# Designing a nanobody against a DUF7768 domain-containing protein

The surface this nanobody covers on its target, a DUF7768 domain-containing protein, is built mostly from helices, with contributions from strands and loops. It mixes aliphatic and aromatic side chains with several lysines and a glutamate.

Target sequence: MKLVYTAISKKLFYFKMHISKFVLEKDCIPLNPYMLWEYFMLDTIERDKIREANNTLVEKADELWVFGEVSDGVLAEIKLAKERQKPIKYFAVVDSKEIKEISKDEIEFEKELENTSKDEL

Starting nanobody: QVQLQESGGGLVQPGGSLRLSCAASGFSIIYSVMSWVRQAPGEGREWVSSIVVIVDFPYYADSVKGRFTIARDNVKNTLYLLMDSLKSDDTAVYYCARQDIFTGDLSWGQGTQVTVSS

Here is the predicted structure of the unmutated complex.
Amino acid sequence: MKLVYTAISKKLFYFKMHISKFVLEKDCIPLNPYMLWEYFMLDTIERDKIREANNTLVEKADELWVFGEVSDGVLAEIKLAKERQKPIKYFAVVDSKEIKEISKDEIEFEKELENTSKDEL
Amino acid sequence: QVQLQESGGGLVQPGGSLRLSCAASGFSIIYSVMSWVRQAPGEGREWVSSIVVIVDFPYYADSVKGRFTIARDNVKNTLYLLMDSLKSDDTAVYYCARQDIFTGDLSWGQGTQVTVSS
């Protein structure tokens, strides 16, 4: 089975298990940072170390799948995946329940990235 | 049922070494983030080390990096913590923890005591 790193919008945190299930139903193994590091977010590890660990997981994964709006953290993961020539797929949550694959042209950026070109995807 | 059983704790002098073991049953450690977490008397739990087993990615707290090594045996379904250059600050109950990579379900062992004393 392929290893898939799930780059997930923080707005979708409460859908983290649905996202992992969706990846598994596609016969892939989810490397989901919200499922892997949850205990360690309780003030025991600095944020920069978690980001470094996530970048290592992106490098070890076969593909990167993006869910929801693109933040600066997710954009950095996308750029790393492009640099490593890994397949990238984009998904949206529709009607608060359904996950659908979308084109990169349909991706929304978080507000602080509103001037970012989709060519960076 | 998911079970985690730690062993290998004990009394050791400063500068000494120990190897902790955590025998897992009811699940495969391959599809887990396996962790060591310690708790000193009167303190909260402190994360020590983790391994994302399927990608063989070990990760360490700064306080133990270079002294401790997390390892596993997938055939025996067992997690290890190799502790070198032990200090009195390392005195704690050491817990094995498992987080399922699919569900996020977290399970804990009962702990093993490590005491570093002259």
């Amino acid at each position: 089975m392929k290893l898939v790193y799930t780059a997930i919008s923080k707005k979708l945190f409460y859908f983290k298990m649905h996202i992992s299930k969706f990846v598994l139903e596609k016969d892939c193994i989810p490397l989901n940072p919200y499922m892997l590091w949850e205990y360690f977010m309780l003030d025991t590890i600095e944020r920069d170390k978690i980001r470094e660990a996530n970048n290592t997981l992106v490098e070890k994964a076969d593909e990167l799948w993006v869910f929801g709006e693109v933040s600066d953290g997710v954009l950095a993961e996308i750029k790393l995946a492009k640099e490593r020539q890994k397949p990238i797929k984009y998904f949206a949550v529709v009607d608060s329940k359904e996950i659908k694959e979308i084109s990169k042209d349909e991706i929304e950026f978080e507000k602080e990235l509103e001037n970012t070109s989709k060519d960076e995807l | 049922q998911v079970q985690l059983q730690e062993s290998g704790g004990g009394l050791v002098q400063p500068g000494g070494s120990l190897r902790l073991s955590c025998a897992a049953s009811g699940f495969s450690i391959i599809y887990s983030v396996m962790s060591w977490v310690r708790q000193a008397p009167g303190e909260g739990r402190e994360w020590v080390s983790s391994i994302v087993v399927i990608v063989d990615f070990p990760y360490y707290a700064d306080s133990v990096k270079g002294r401790f090594t997390i390892a596993r045996d997938n055939v025996k379904n067992t997690l290890y913590l190799l502790m070198d250059s032990l200090k009195s600050d390392d005195t704690a109950v050491y817990y094995c923890a498992r987080q399922d990579i699919f569900t996020g379900d977290l399970s804990w062992g009962q702990g093993t005591q490590v005491t570093v004393s002259s």

All structures and outcomes here are computed predictions that no measurement has verified. Each variant is made from the running best, initially the starting design, and compared with it. Numbering is sequential along each chain and follows no antibody scheme.

1. What does I101N do in the binder's CDR3, where isoleucine rests against target L36? The predicted effect is negative. Asparagine still reaches L36, and binder W108 gains target F40, but binder W47 and I54 lose target F40 and L3, respectively. A polar amide is probably a poorer partner for leucine.

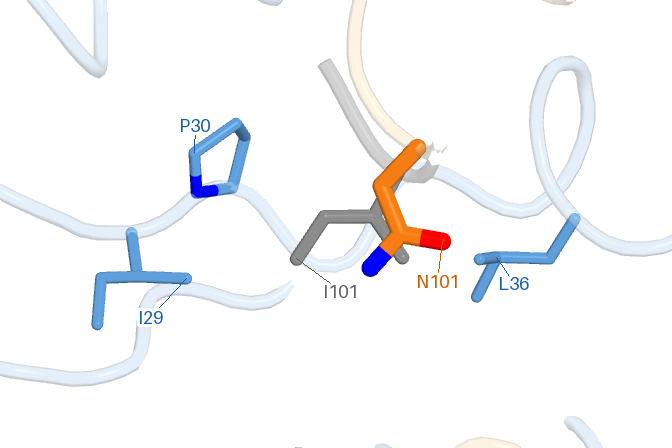
Binder I101N, with the old side chain in gray, the new one in orange and target I29, P30 and L36 in blue. These views use one predicted model apiece and draw its polar contacts as dashes; the text goes by what most predictions agree on, which may be fewer bonds.

2. How do V55A and D100I fare together? Binder V55 leans on target K60, while binder D100 grazes target M35. The pair is predicted to be severely damaging. No reliable binding pose emerges, so contacts cannot show which replacement is responsible.

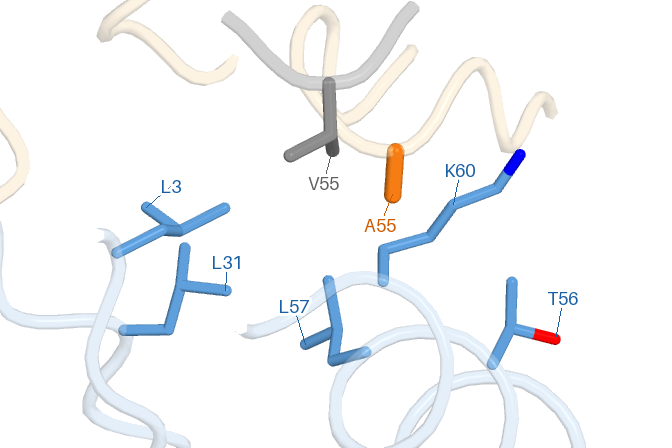
Binder V55A near target L3, L31, T56, L57 and K60.

3. What about two threonines, S35T and I101T, where the binder meets target F40 and L36, respectively? This variant greatly underperforms in silico, and its placement is uncertain. Added polarity beside L36 may again be costly, though crowding at F40 could also contribute.

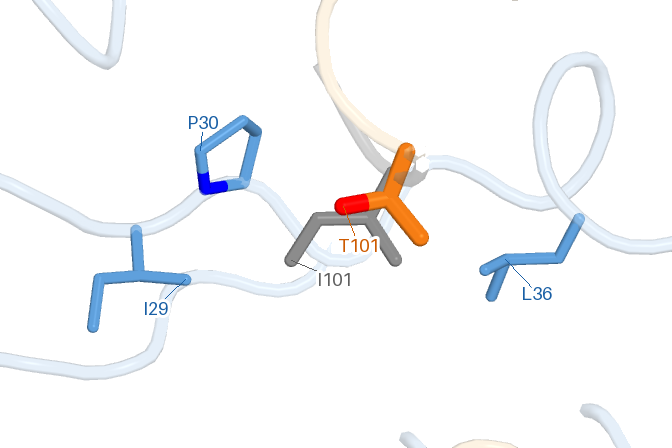
Binder I101T beside target I29, P30 and L36.

4. What happens when V55Y puts a ring in place of the binder valine lying against target K60? Predicted affinity is much lower, with no dependable pose. Tyrosine may be too large for the space that valine occupies.

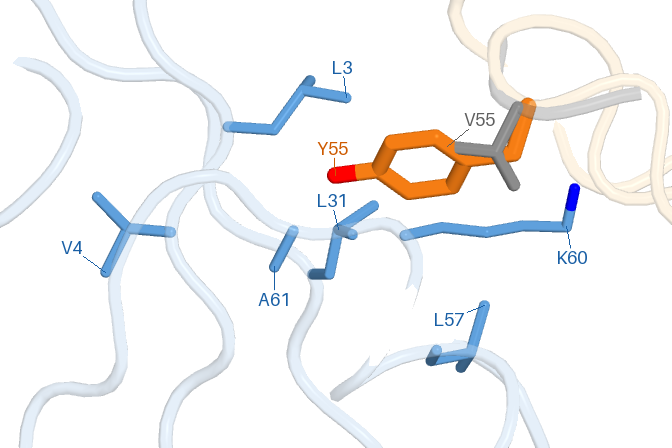
Binder V55Y laid onto the earlier design's pose, with target L3, L31, L57 and K60.

5. How does CDR1 respond to Y31R and V33L? Binder Y31 skims target I29, and binder V33 sits against target L36. The combination is predicted to be strongly deleterious. Without a well-defined complex, the effects of the new charge and the larger side chain cannot be separated.

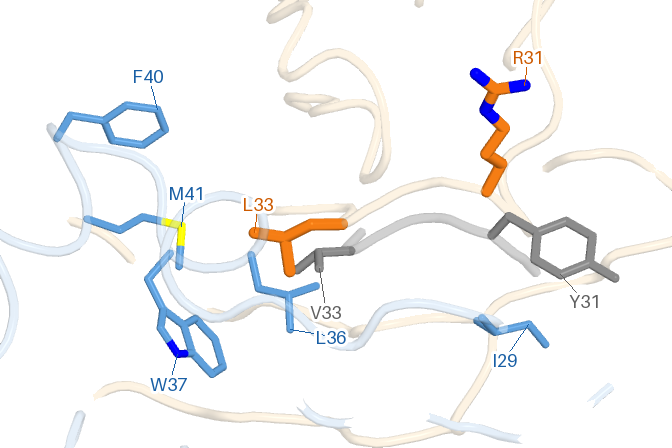
Binder V33L and Y31R with target I29, L36, W37 and F40.

6. What do two glutamines, I54Q and Y59Q, do in CDR2? Binder I54 nestles against target L3 and I29, while binder Y59 contacts target K49 and A53 and hydrogen-bonds to the K49 backbone. The predicted effect is strongly negative, and the nanobody finds no convincing position. Losing hydrophobic surface at either site could explain it.

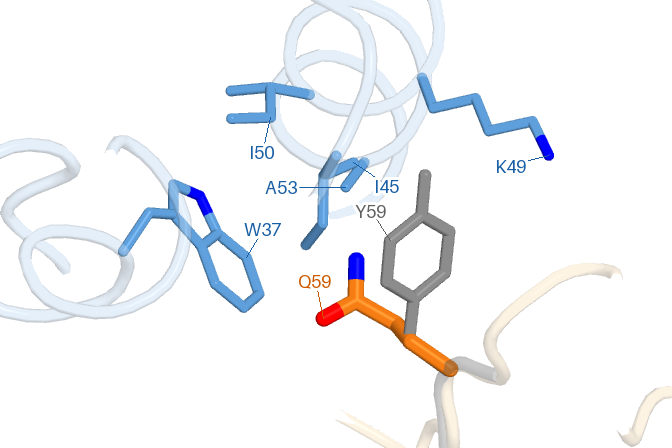
Binder Y59Q laid onto the earlier design's pose, with target W37, I45, K49 and A53.

7. How does I54F alone compare with the binder isoleucine that meets target L3 and I29? It underperforms by a wide margin in silico, leaving the pose unresolved. Both side chains are hydrophobic, which suggests that size and shape matter on these strand residues.

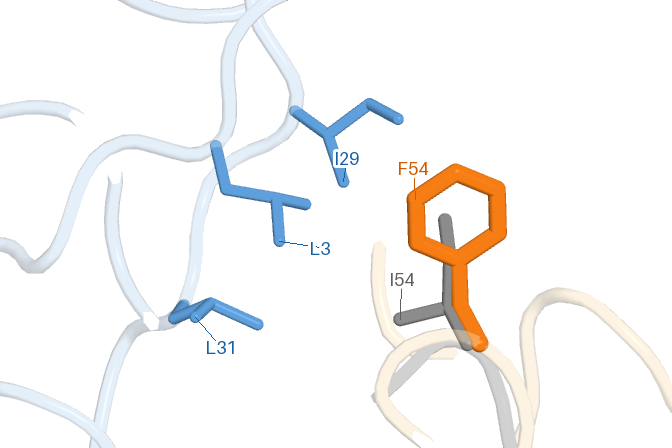
Binder I54F beside target L3, I29 and L31.

8. What follows from Q99P and T103V in CDR3? Binder Q99 hydrogen-bonds to the backbone of target M35, and binder T103 brushes target M17 and M35. Together they are predicted to be highly damaging, with no trustworthy pose. Proline cannot make glutamine's hydrogen bond and may reshape the loop, although the valine could share the blame.

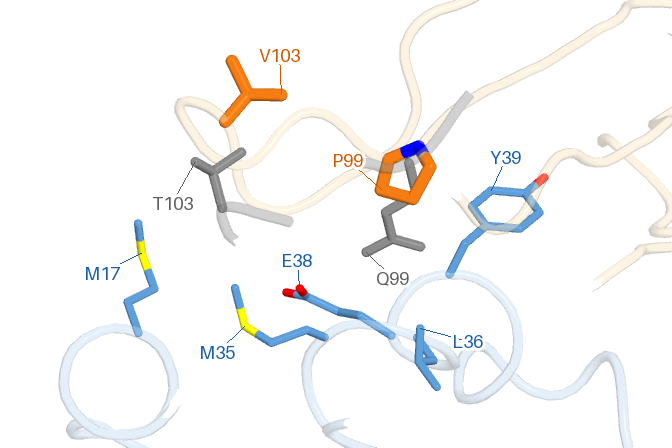
Binder Q99P and T103V laid onto the earlier design's pose, with target M17, M35, L36 and E38.

9. What if Y59R and F102K add two positive charges? Binder Y59 lies along target K49 and A53, and binder F102 covers target L24 and P30. Predicted affinity is far lower, and no clear arrangement emerges. Arginine may be repelled by K49, and lysine probably suits the nonpolar patch poorly.

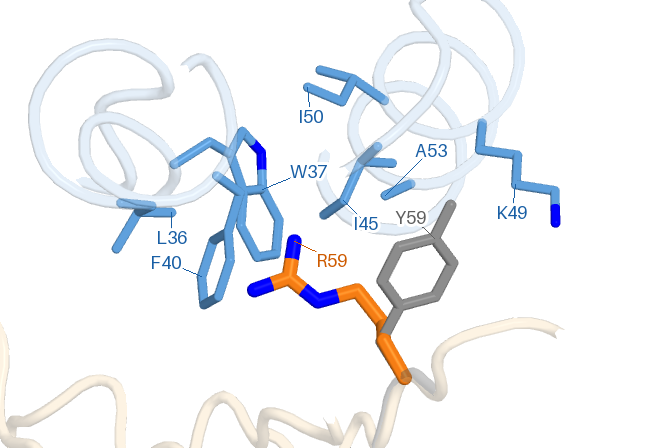
Binder Y59R laid onto the earlier design's pose, with target W37, I45, K49 and A53.

10. How do the hydrophobic replacements I54F and F102M behave? Binder I54 contacts target L3 and I29, and binder F102 contacts target L24 and P30. The variant is predicted to be very deleterious and cannot be placed reliably. I54F did similar harm alone, so this says little about methionine.

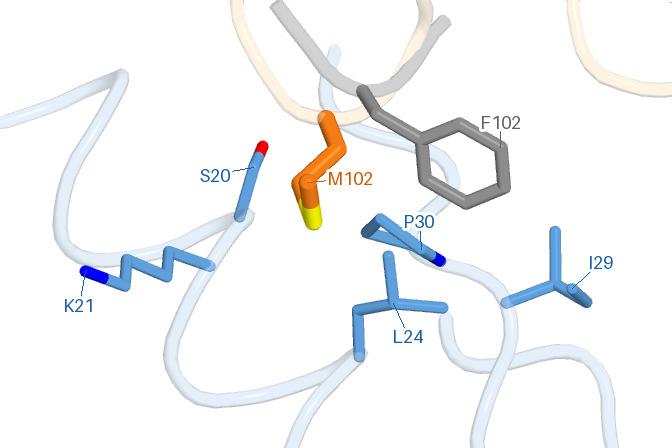
Binder F102M near target S20, L24, I29 and P30.

11. What changes with S50V and F57Y? Binder S50 only just reaches target F40, while binder F57 lies across target A53, T56 and K60. The pair is predicted to be neutral and is not kept. The valine meets target W37 and the tyrosine retains T56 and K60, but its A53 contact goes, as does binder W47's contact with F40. These gains and losses may cancel.

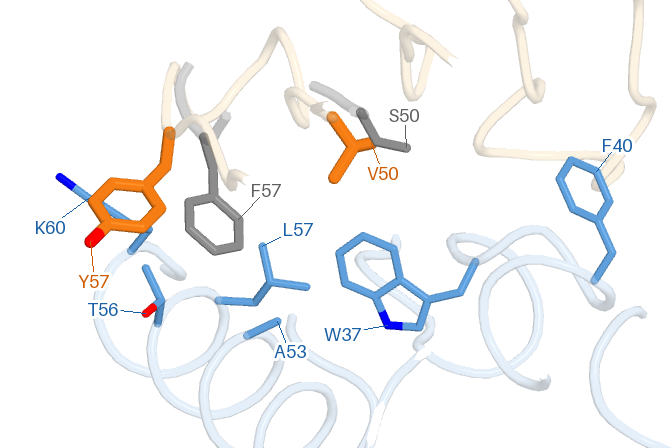
Binder F57Y and S50V with target W37, F40, A53, T56 and K60.

12. How does the interface respond to S50E and L106K? Binder S50 sits at the edge of target F40, and binder L106 rests on target Y39. The predicted effect is sharply negative, with no settled pose. Burying either new charge beside these aromatic rings may cost too much in lost hydration.

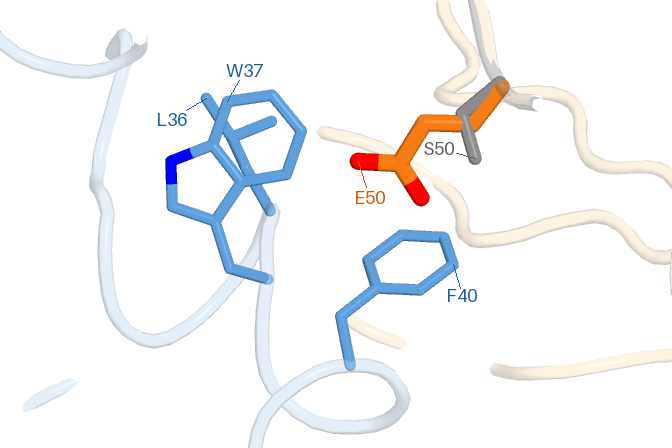
Binder S50E laid onto the earlier design's pose, with target L36, W37 and F40.

13. What does V52Y do where the binder valine tucks against target W37 and L57? It is predicted to be very damaging. The complex is too uncertain to inspect, but the much larger ring probably overfills this spot.

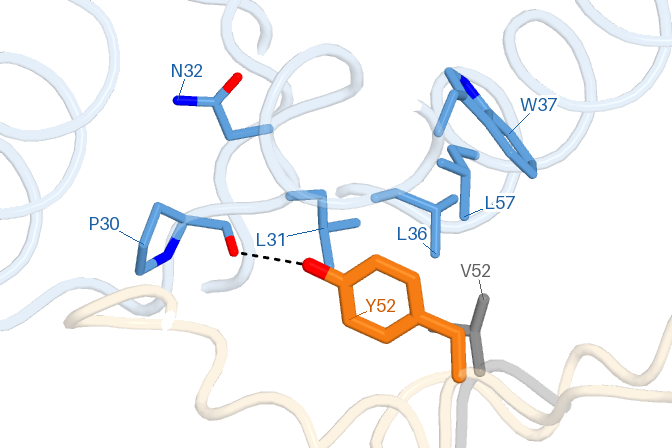
Binder V52Y among target L31, L36, W37 and L57.

14. And the smaller V52A, paired with Y31F? Binder V52 touches target W37 and L57, while binder Y31 has only a glancing contact with target I29. This variant underperforms in silico. Phenylalanine remains peripheral and alanine has no steady contact, although binder V55 picks up target L31 and binder W108 picks up target F40. Lost valine packing is the likelier cause, but it is not isolated.

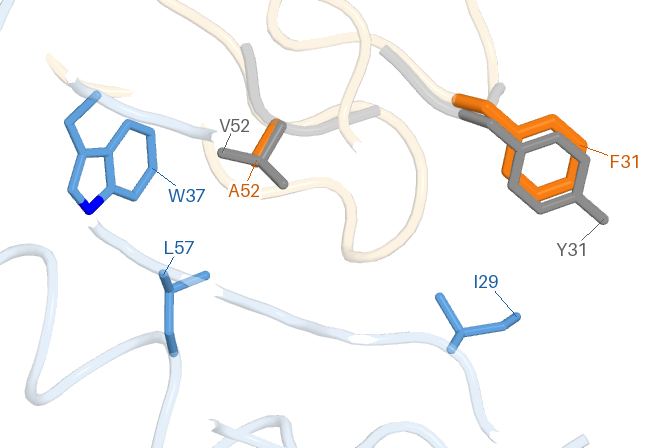
Binder V52A and Y31F with target I29, W37 and L57.

15. What comes of F57L with T103R? Binder F57 spans target A53, T56 and K60, and binder T103 lightly touches target M17 and M35. The replacements are predicted to be tolerated, with no real gain, so the starting design remains the running best. Leucine trades target A53 for target L57, arginine stays marginal, and binder V37 and W108 gain target F40. The rearranged packing seems about as good as the old.

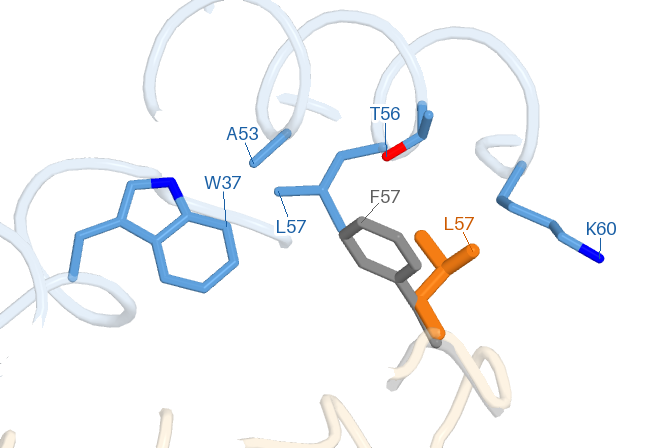
Binder F57L beside target W37, A53, T56, L57 and K60.

16. What if F57L comes with V33L instead? Binder F57 rests on target A53, T56 and K60, and binder V33 on target L36. This variant outperforms the start in silico and becomes the running best, carrying both leucines forward. Binder L33 reaches target L36, W37 and F40, while binder L57 meets target T56, L57 and K60. Binder Y59 gains a hydrogen bond to target T56, and binder V52 loses target W37. Leucine's longer reach at position 33 plausibly helps, though it is never tested alone. The result also casts suspicion on Y31R in variant 5.

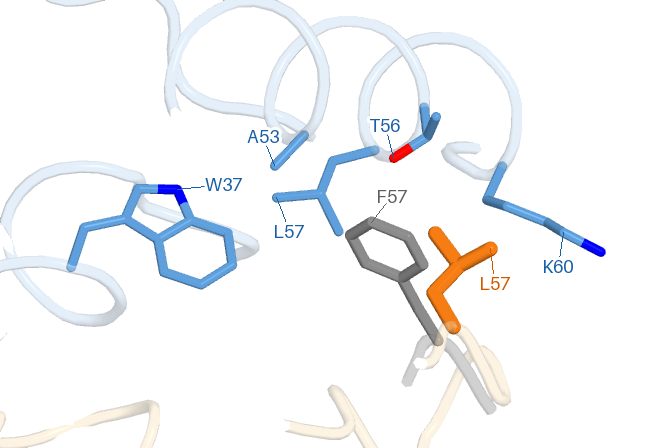
Binder F57L with target W37, A53, T56, L57 and K60.

17. What do Y31I and Q99K bring? In the running best, binder Y31 grazes target I29, and binder Q99 now only brushes target M35, L36, E38, Y39 and F40. The pair is predicted to be beneficial, and both replacements are kept. Isoleucine makes no steady contact, whereas lysine hydrogen-bonds to the M35 backbone and lies against E38, forming a salt bridge. Binder W47 and S50 gain target M41, and binder V52 gains target L36. Meanwhile, binder L33 loses target F40, and binder L106 and W108 leave target Y39. The charge pairing is a likely source of the gain, though Y31I may contribute.

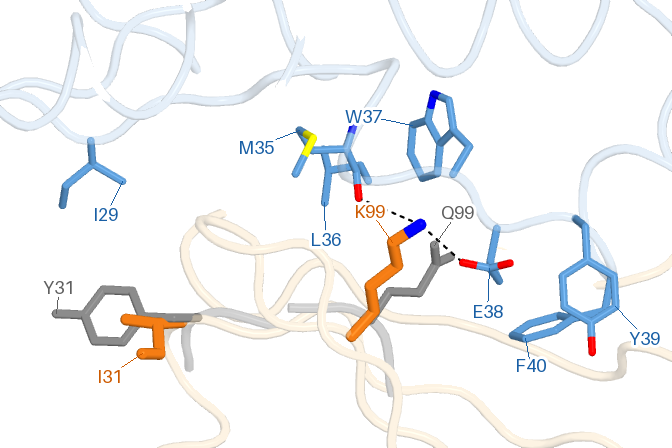
Binder Q99K and Y31I with target I29, M35, W37, E38 and Y39.

18. How does Y59L fare, now that this binder tyrosine contacts target W37 and A53 and hydrogen-bonds to target T56? Predicted affinity is higher, making this the running best. Leucine gives up the hydrogen bond but keeps both nonpolar contacts. The backbone of binder V55 gains a hydrogen bond to target K60, binder L57 exchanges target K60 for A53, and binder V52 loses target L57. The smaller side chain may let CDR2 settle more comfortably against the helix.

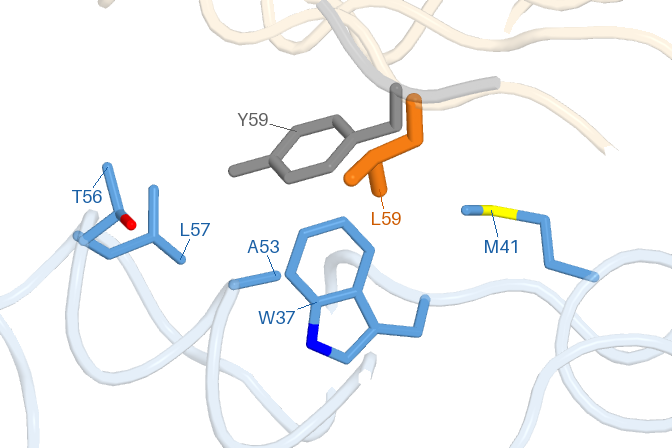
Binder Y59L near target W37, M41, A53 and T56.

The overall best design carries Y31I, V33L, F57L, Y59L and Q99K, and it far outperforms the starting nanobody in silico, with a confidently predicted interface.

Final sequence: QVQLQESGGGLVQPGGSLRLSCAASGFSIIISLMSWVRQAPGEGREWVSSIVVIVDLPLYADSVKGRFTIARDNVKNTLYLLMDSLKSDDTAVYYCARKDIFTGDLSWGQGTQVTVSS

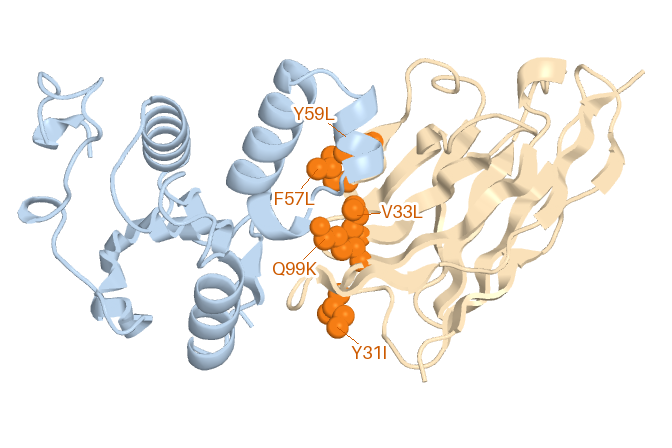
The whole final complex, with the target in pale blue, the binder in pale orange and the side chains that differ from the start as orange spheres.

What does this target want from a binder? The predictions favor medium-sized aliphatic side chains across CDR2. In the final complex, binder V52 meets target W37, binder I54 covers target L3 and I29, and binder V55 lies against target K60. The leucines at binder positions 57 and 59 together cover target W37, A53, T56 and L57. Leucine at binder position 33 also belongs to a favored pair, although it is not among the final model's main contacts.

In CDR3, the predictions favor hydrophobic residues at binder I101, against target L36, and binder F102, against target L24, I29 and P30. The framework adds more nonpolar surface, with binder V37, W47 and W108 gathered around target F40. Charge appears most useful where it has a partner: binder K99 pairs with target E38 and bonds to the backbone of target M35 and W37, while binder D62 pairs with target K49.

The predictions argue against aromatic replacements at binder positions 52, 54 and 55, and against asparagine at 101. With less certainty, because these replacements came in pairs, they also discourage alanine at 52 or 55, glutamine at 54 or 59, proline at 99, and new charges at 31, 50, 59, 102 or 106. Overall, they favor closely fitting hydrophobic side chains, supported by a few well-paired charges.